Our target is a YcxB-like C-terminal domain-containing protein from a Clostridiales bacterium. The site is a largely hydrophobic surface where a helix meets neighbouring strands and loops.

The target sequence: MFTQQNSVTETKCAGLVRLFEDAERFYLFISPQTAHILPKRDFKAGSIDDFQTFVANVTGMRFEKS

Our starting nanobody, numbered sequentially rather than by an antibody scheme: QVQLVESGGGLVQAGASLRLSCAASGSVDYGRYSGMGWYRQAPGKQRELVAAINLGSGDTNYADSVKGRFTISRDRAKNMVYLQMNSLKPEDTAVYYCNFLSISLPGVEYSWGQGTQVTVSS

This is the structural model for those sequences.
């Protein structure tokens, strides 16, 4: 079983405007200036692909790479 | 935190049907982007997404191998998600896991259940 804890950032809107990733983090933008940031190192080994797939299927959006 | 409990697994003959249930408990926040889904993992294989549902819109997605046979549905009032599995085949044998994603103002919730075994004999 695997559970992730995430920091909260300020936002005025419900909804995602952009999904972005780099080598170390996922960025889930809830406004043009504000994102939830999920460090990849906090994911259990092998679970990153499952997360990306599930997010894409639930949101209809894909992570853009940096 | 959300806790997920799967049920409904078992041993059945090929061609039979099963319905899996996933109960979500705790502080469940249905944000604009929230979803539940089912993954499965057979022995020696990678875990694969079987079905997903957006809990807000009701939009669904399925793996090609189960389209036309499996149906994911939700009961939002009861915090339940179901997987109706028809025309079961031996290759559907796996541990089935429920998961939950919520992306909301306070943060992101991403949780997994413990799994339920489905075995389909020929």
């Amino acid at each position: 079983m695997f559970t992730q804890q995430n920091s909260v950032t300020e936002t005025k809107c419900a909804g995602l405007v952009r999904l972005f990733e780099d080598a170390e983090r996922f960025y889930l933008f809830i406004s043009p200036q504000t994102a939830h940031i999920l460090p990849k190192r906090d994911f259990k080994a092998g679970s990153i692909d499952d997360f990306q797939t599930f997010v894409a299927n639930v949101t209809g959006m894909r992570f853009e790479k940096s | 935190q959300v806790q997920l409990v799967e049920s409904g697994g078992g041993l059945v003959q090929a061609g039979a049907s099963l319905r899996l249930s996933c109960a979500a408990s705790g502080s469940v926040d249905y944000g604009r982007y929230s979803g539940m889904g089912w993954y499965r993992q057979a022995p020696g294989k990678q875990r694969e997404l079987v079905a997903a549902i957006n809990l807000g819109s009701g939009d669904t997605n399925y793996a090609d191998s189960v389209k036309g046979r499996f149906t994911i549905s939700r009961d939002r009032a009861k915090n339940m998600v179901y997987l109706q599995m028809n025309s079961l085949k031996p290759e559907d044998t796996a541990v089935y896991y429920c998961n939950f994603l919520s992306i909301s103002l306070p943060g992101v919730e991403y949780s997994w259940g413990q799994g339920t075994q489905v075995t389909v004999s020929s």

Every structure and outcome here is a model's prediction, unverified by experiment. Each step makes replacements in the current lead, the best binder so far.

We begin with Y33G and N61G. In CDR1, Y33 rests against target G15, L16 and T59; in CDR2, N61 touches target N57 and hydrogen-bonds to its backbone. The change is predicted to hurt binding badly, and we keep the starting design. The model cannot place the variant reliably, perhaps because two contacting side chains vanish at once.

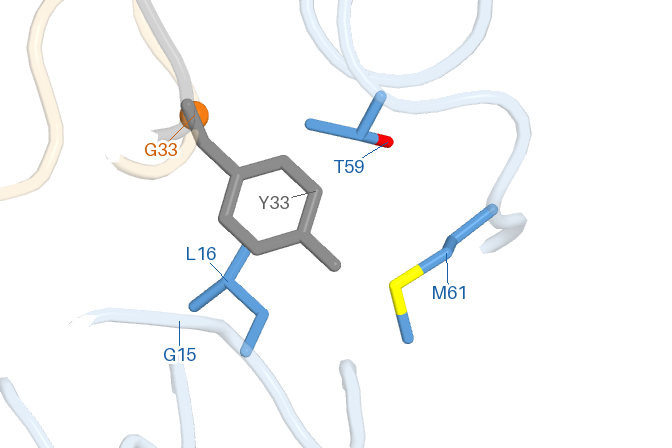
Y33G, overlaid on the earlier pose near target G15, L16 and T59, with the old side chain gray, the new one orange and the target blue. These views use one predicted model apiece and draw its polar contacts as dashes; the discussion ignores those that don't recur across predictions.

Next come Y33L and Y110W. Y33 has the contacts we just saw, and Y110, in CDR3, touches target F51 and hydrogen-bonds to its backbone. Predicted binding improves, and both replacements enter the current lead. The pose shifts: L33 touches only target L16, W110 spreads across target D50, F51 and F54, and binder L101 loses target V58. The broader ring plausibly covers the helix better, though we cannot divide the credit.

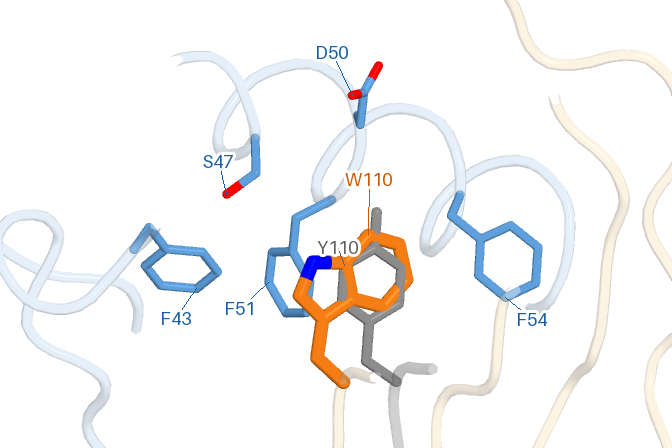
Y110W beside target D50, F51 and F54.

Now take G37L with S104D. G37 in CDR1 grazes target F54, while S104 in CDR3 bonds through its backbone to target H36. Make these replacements, and predicted binding drops steeply, so we keep neither. No dependable pose emerges. Leucine may be too large for glycine's place, or the new charge may be unwelcome.

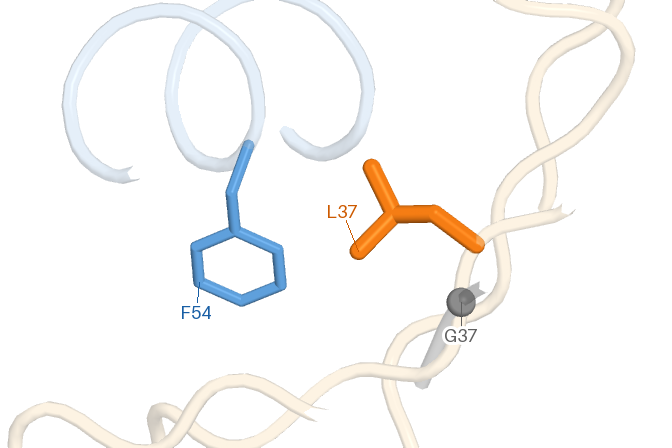
G37L beside target F54.

Our next step pairs R32V in CDR1 with L105R in CDR3. R32 has no stable contact in the current lead, and L105 lies against target I30. The variant is predicted to be better able to bind, and it becomes the current lead. V32 reaches target G15, while R105 keeps the I30 contact. A compact valine may fit this edge well, and arginine's long hydrocarbon stem can stand in for leucine.

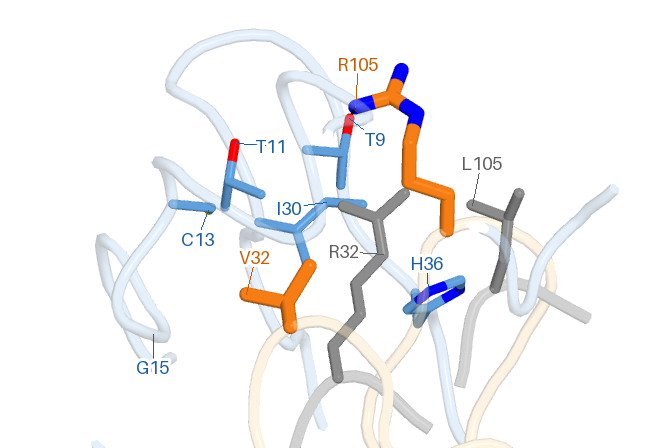
R32V and L105R near target G15 and I30.

Consider two reversals, R105L and W110Y. R105 touches target I30, and W110 now covers target F43, D50, F51 and F54. Binding is expected to decrease relative to the current lead, which stands. L105 still meets I30, but Y110 retains only F51. That shrinking footprint suggests that tryptophan's size matters, although both positions change.

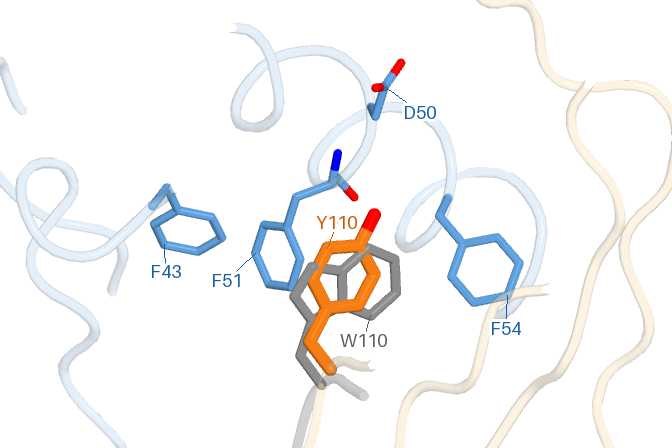
W110Y beside target F43, D50, F51 and F54.

We stay in CDR3 for I103L and S104R. I103 sits against target L16 and L28, and S104 makes its backbone bond to target H36. We would expect this variant to bind more weakly, so we set it aside. L103 keeps L28 and takes over the H36 bond but loses L16, and R104 finds no lasting partner. Elsewhere, binder L33 loses target T59 and binder W112 loses target D50. The loop probably sits differently against the strands.

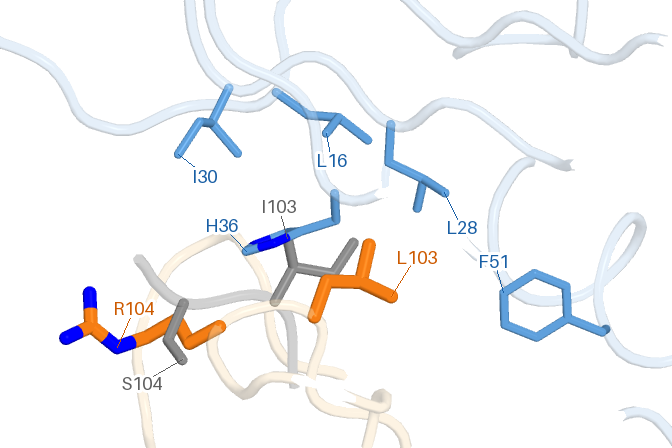
I103L and S104R near target L16, L28 and H36.

Now we combine S34N, A52F and P106V, one in each CDR. S34 skims target V58, A52 meets target F54, and P106 skims target H36. The change is predicted to hurt binding severely, and we discard it. N34 has no stable contact, V106 still skims H36, and F52 touches target F54, N57 and V58. But the pose shifts, parting binder N54 from V58 and binder N61 from N57. The large ring may be pushing CDR2 off the helix.

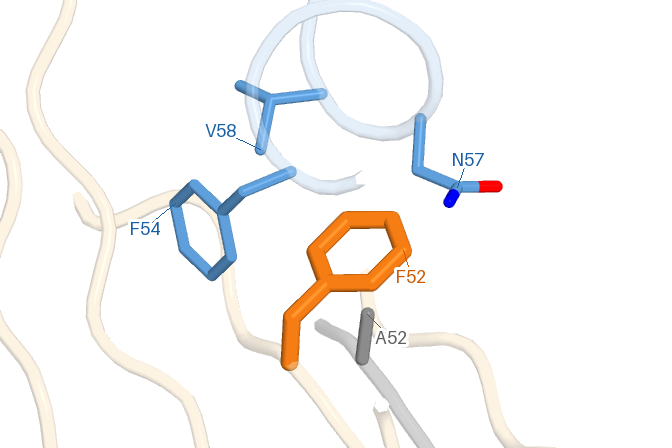
A52F beside target F54, N57 and V58.

Next are R105F and W110L. R105 leans on target I30, and W110 spans target F43, D50, F51 and F54. Predicted binding is greatly reduced, so the current lead stays. We get no trustworthy pose to inspect. Leucine probably cannot cover what tryptophan does, though F105 may share the blame.

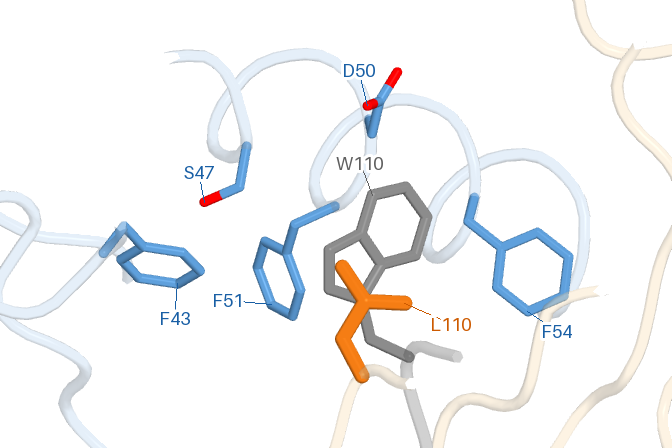
W110L near target F43, D50, F51 and F54.

Take D29S, at a CDR1 residue with no lasting target contact. Make this replacement, and predicted binding stays about where it is, so we retain D29. Serine finds no partner either, suggesting that this position contributes little to the interface.

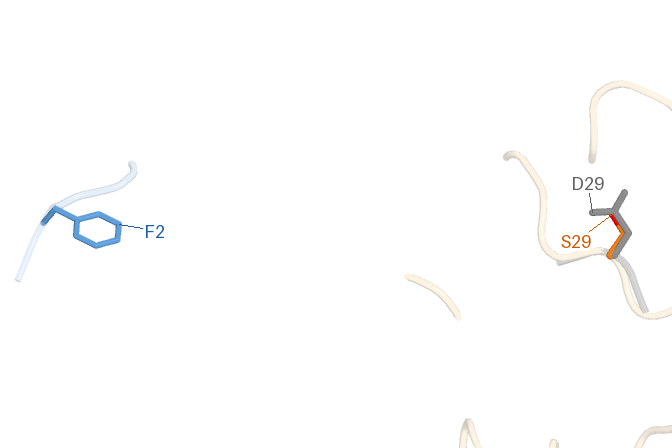
D29S with target F2.

We turn to N54Y and P106T. Binder N54, in CDR2, touches target V58 and hydrogen-bonds to its backbone, while P106 brushes target H36. The variant is predicted to be far less able to bind, and we leave it behind. T106 still brushes H36. Y54 touches target F54, N57 and V58, but the V58 bond disappears, as do binder N61's bond to N57 and binder L49's contacts with target T53 and N57. Again, bulk in CDR2 may disturb its neighbours, although both aromatic variants also remove P106, which could shape CDR3.

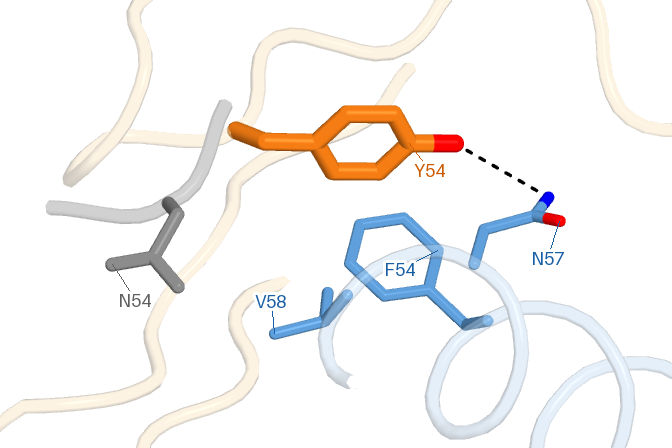
N54Y beside target F54, N57 and V58.

Now S104D comes with G107L. S104 bonds through its backbone to target H36, which G107 only grazes. Binding is expected to decrease, and we adopt neither. Both contacts persist, so they do not explain the loss. The decline is milder than when S104D accompanied G37L, hinting that leucine at 37 contributes to that larger drop.

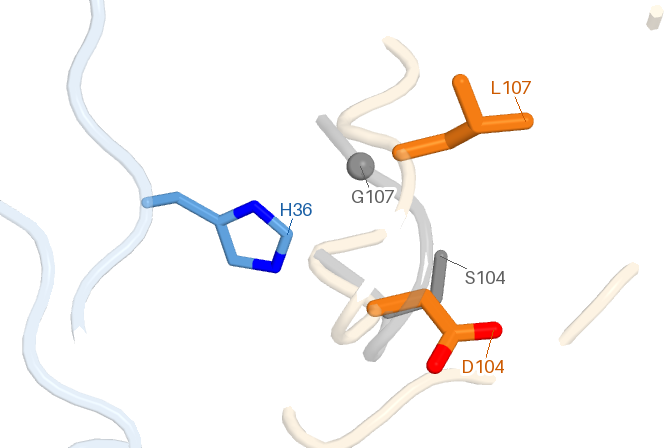
S104D and G107L beside target H36.

Back in CDR1, we make G35A, where glycine has only glancing contact with target F54 and V58. We would expect this variant to bind more tightly, and it becomes the current lead. A35 settles against both residues, so a single methyl group appears to fill a small hydrophobic gap. Binder W110 also gains a hydrogen bond to target S47, while binder N54 and N61 lose side-on contact with target V58 and N57, respectively.

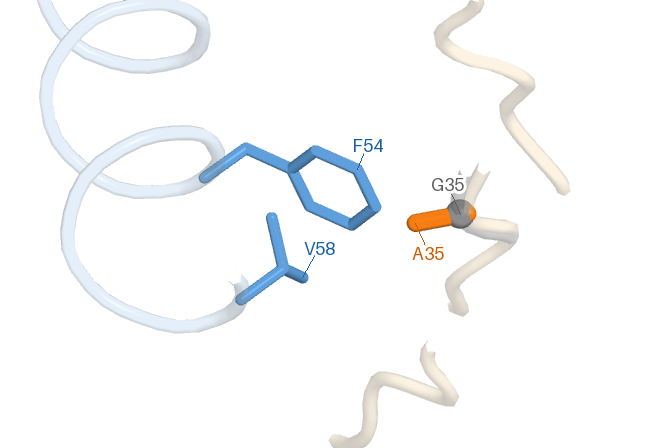
G35A beside target F54 and V58, with the old binder overlaid on the new pose.

Next we pair N61R with N99V. N61 hydrogen-bonds to the backbone of target N57, and N99, in CDR3, lies against target F54. The change is predicted to be roughly neutral for binding, and the current lead holds. R61 keeps the bond and adds contact with N57, V99 still meets F54, and binder R105 loses target I30. The gains and losses may cancel.

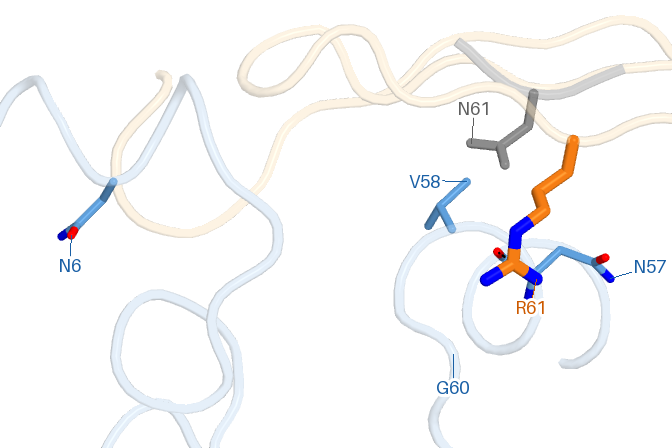
N61R near target N57, V58 and G60.

We take N61R and N99V again, adding S102G. N61 and N99 start from the same contacts, and S102, in CDR3, has no stable partner. Predicted binding improves, and all three enter the current lead. R61 now just skims target N57 and G60, V99 meets target F54, and G102 makes no lasting contact. Binder L101 gains target V55, and binder R47 and R105 bond to the backbones or edge of the site, at target G46 and H36 respectively, while binder I103 loses target L28. Only S102G separates this step from the previous one, so it makes the difference in this background, perhaps by letting the loop relax.

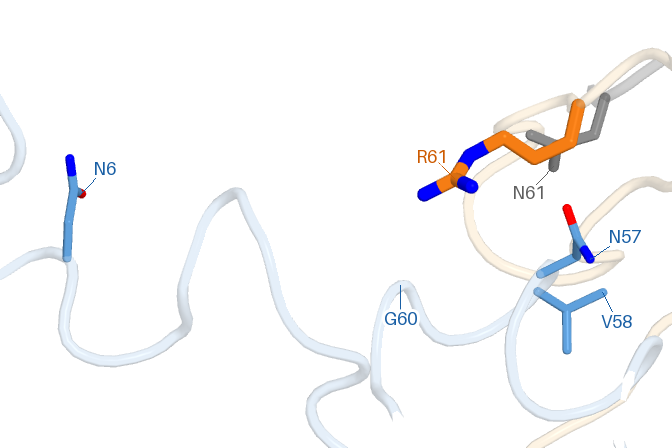
N61R near target N57 and G60.

Now consider R61Q and L101K. R61 lightly touches target N57 and G60, while L101, in CDR3, nestles against target F54 and V55. Make these replacements, and predicted binding falls sharply, so we keep neither. The model settles on no reliable pose. Burying lysine's charge against hydrophobic residues is the likelier cause, though it is not tested alone.

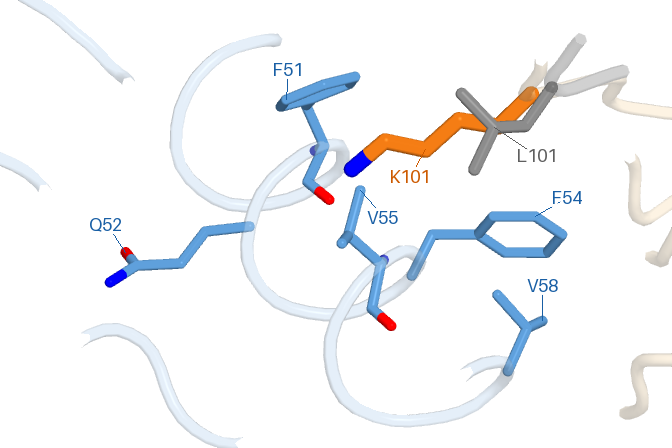
L101K, overlaid on the earlier pose near target F54 and V55.

We return to G37, which grazes target F54, with G37M. The variant is predicted to be much less able to bind, and the current lead stands. M37 reaches target F54 and V58, but the pose shifts. Binder V32 trades target G15 and I30 for H36, and binder A35 loses F54, despite new contacts from binder L33 and Y39. As with leucine, there seems to be too little room.

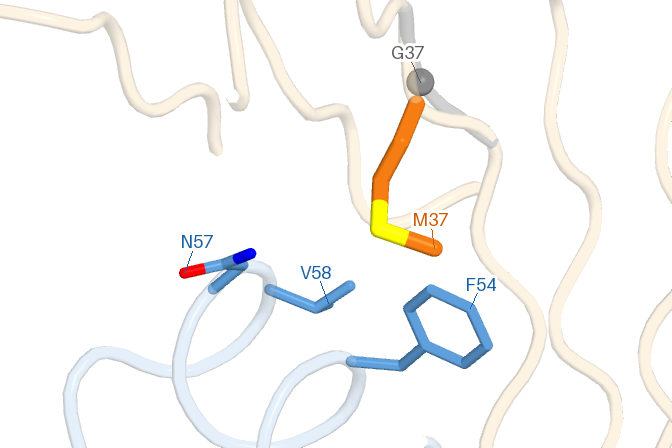
G37M near target F54, N57 and V58, with the old binder overlaid on the new pose.

Our best design therefore carries R32V, Y33L, G35A, N61R, N99V, S102G, L105R and Y110W. It has a confidently modelled interface and is predicted to bind far better than the start.

Its sequence: QVQLVESGGGLVQAGASLRLSCAASGSVDYGVLSAMGWYRQAPGKQRELVAAINLGSGDTRYADSVKGRFTISRDRAKNMVYLQMNSLKPEDTAVYYCVFLGISRPGVEWSWGQGTQVTVSS

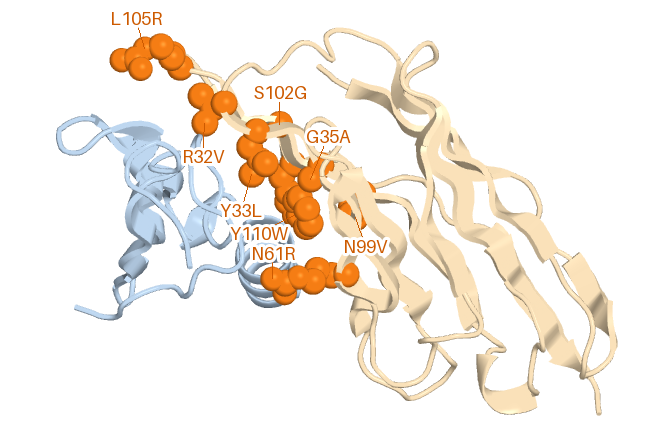
The final complex, with the target pale blue, the binder pale orange and the replaced side chains as orange spheres.

So what does this target want? The predictions favor a close hydrophobic fit around target F54, supplied by binder A35, Y39, L49, A52, V99 and L101, with a broad tryptophan at 110 extending to target F43 and F51. Target D50 takes a salt bridge from binder R47 and a backbone hydrogen bond from binder Y39. Toward the strands and loops, the predictions favor aliphatic side chains at binder 32, 103 and 108, backbone bonds from S104 and R105 to target H36, and glycine at 102 alongside R61 and V99. They disfavor bulk at binder 37 and, less certainly because those replacements come in groups, aromatic rings at 52 or 54, charge at 101 or 104, and a smaller side chain at 110.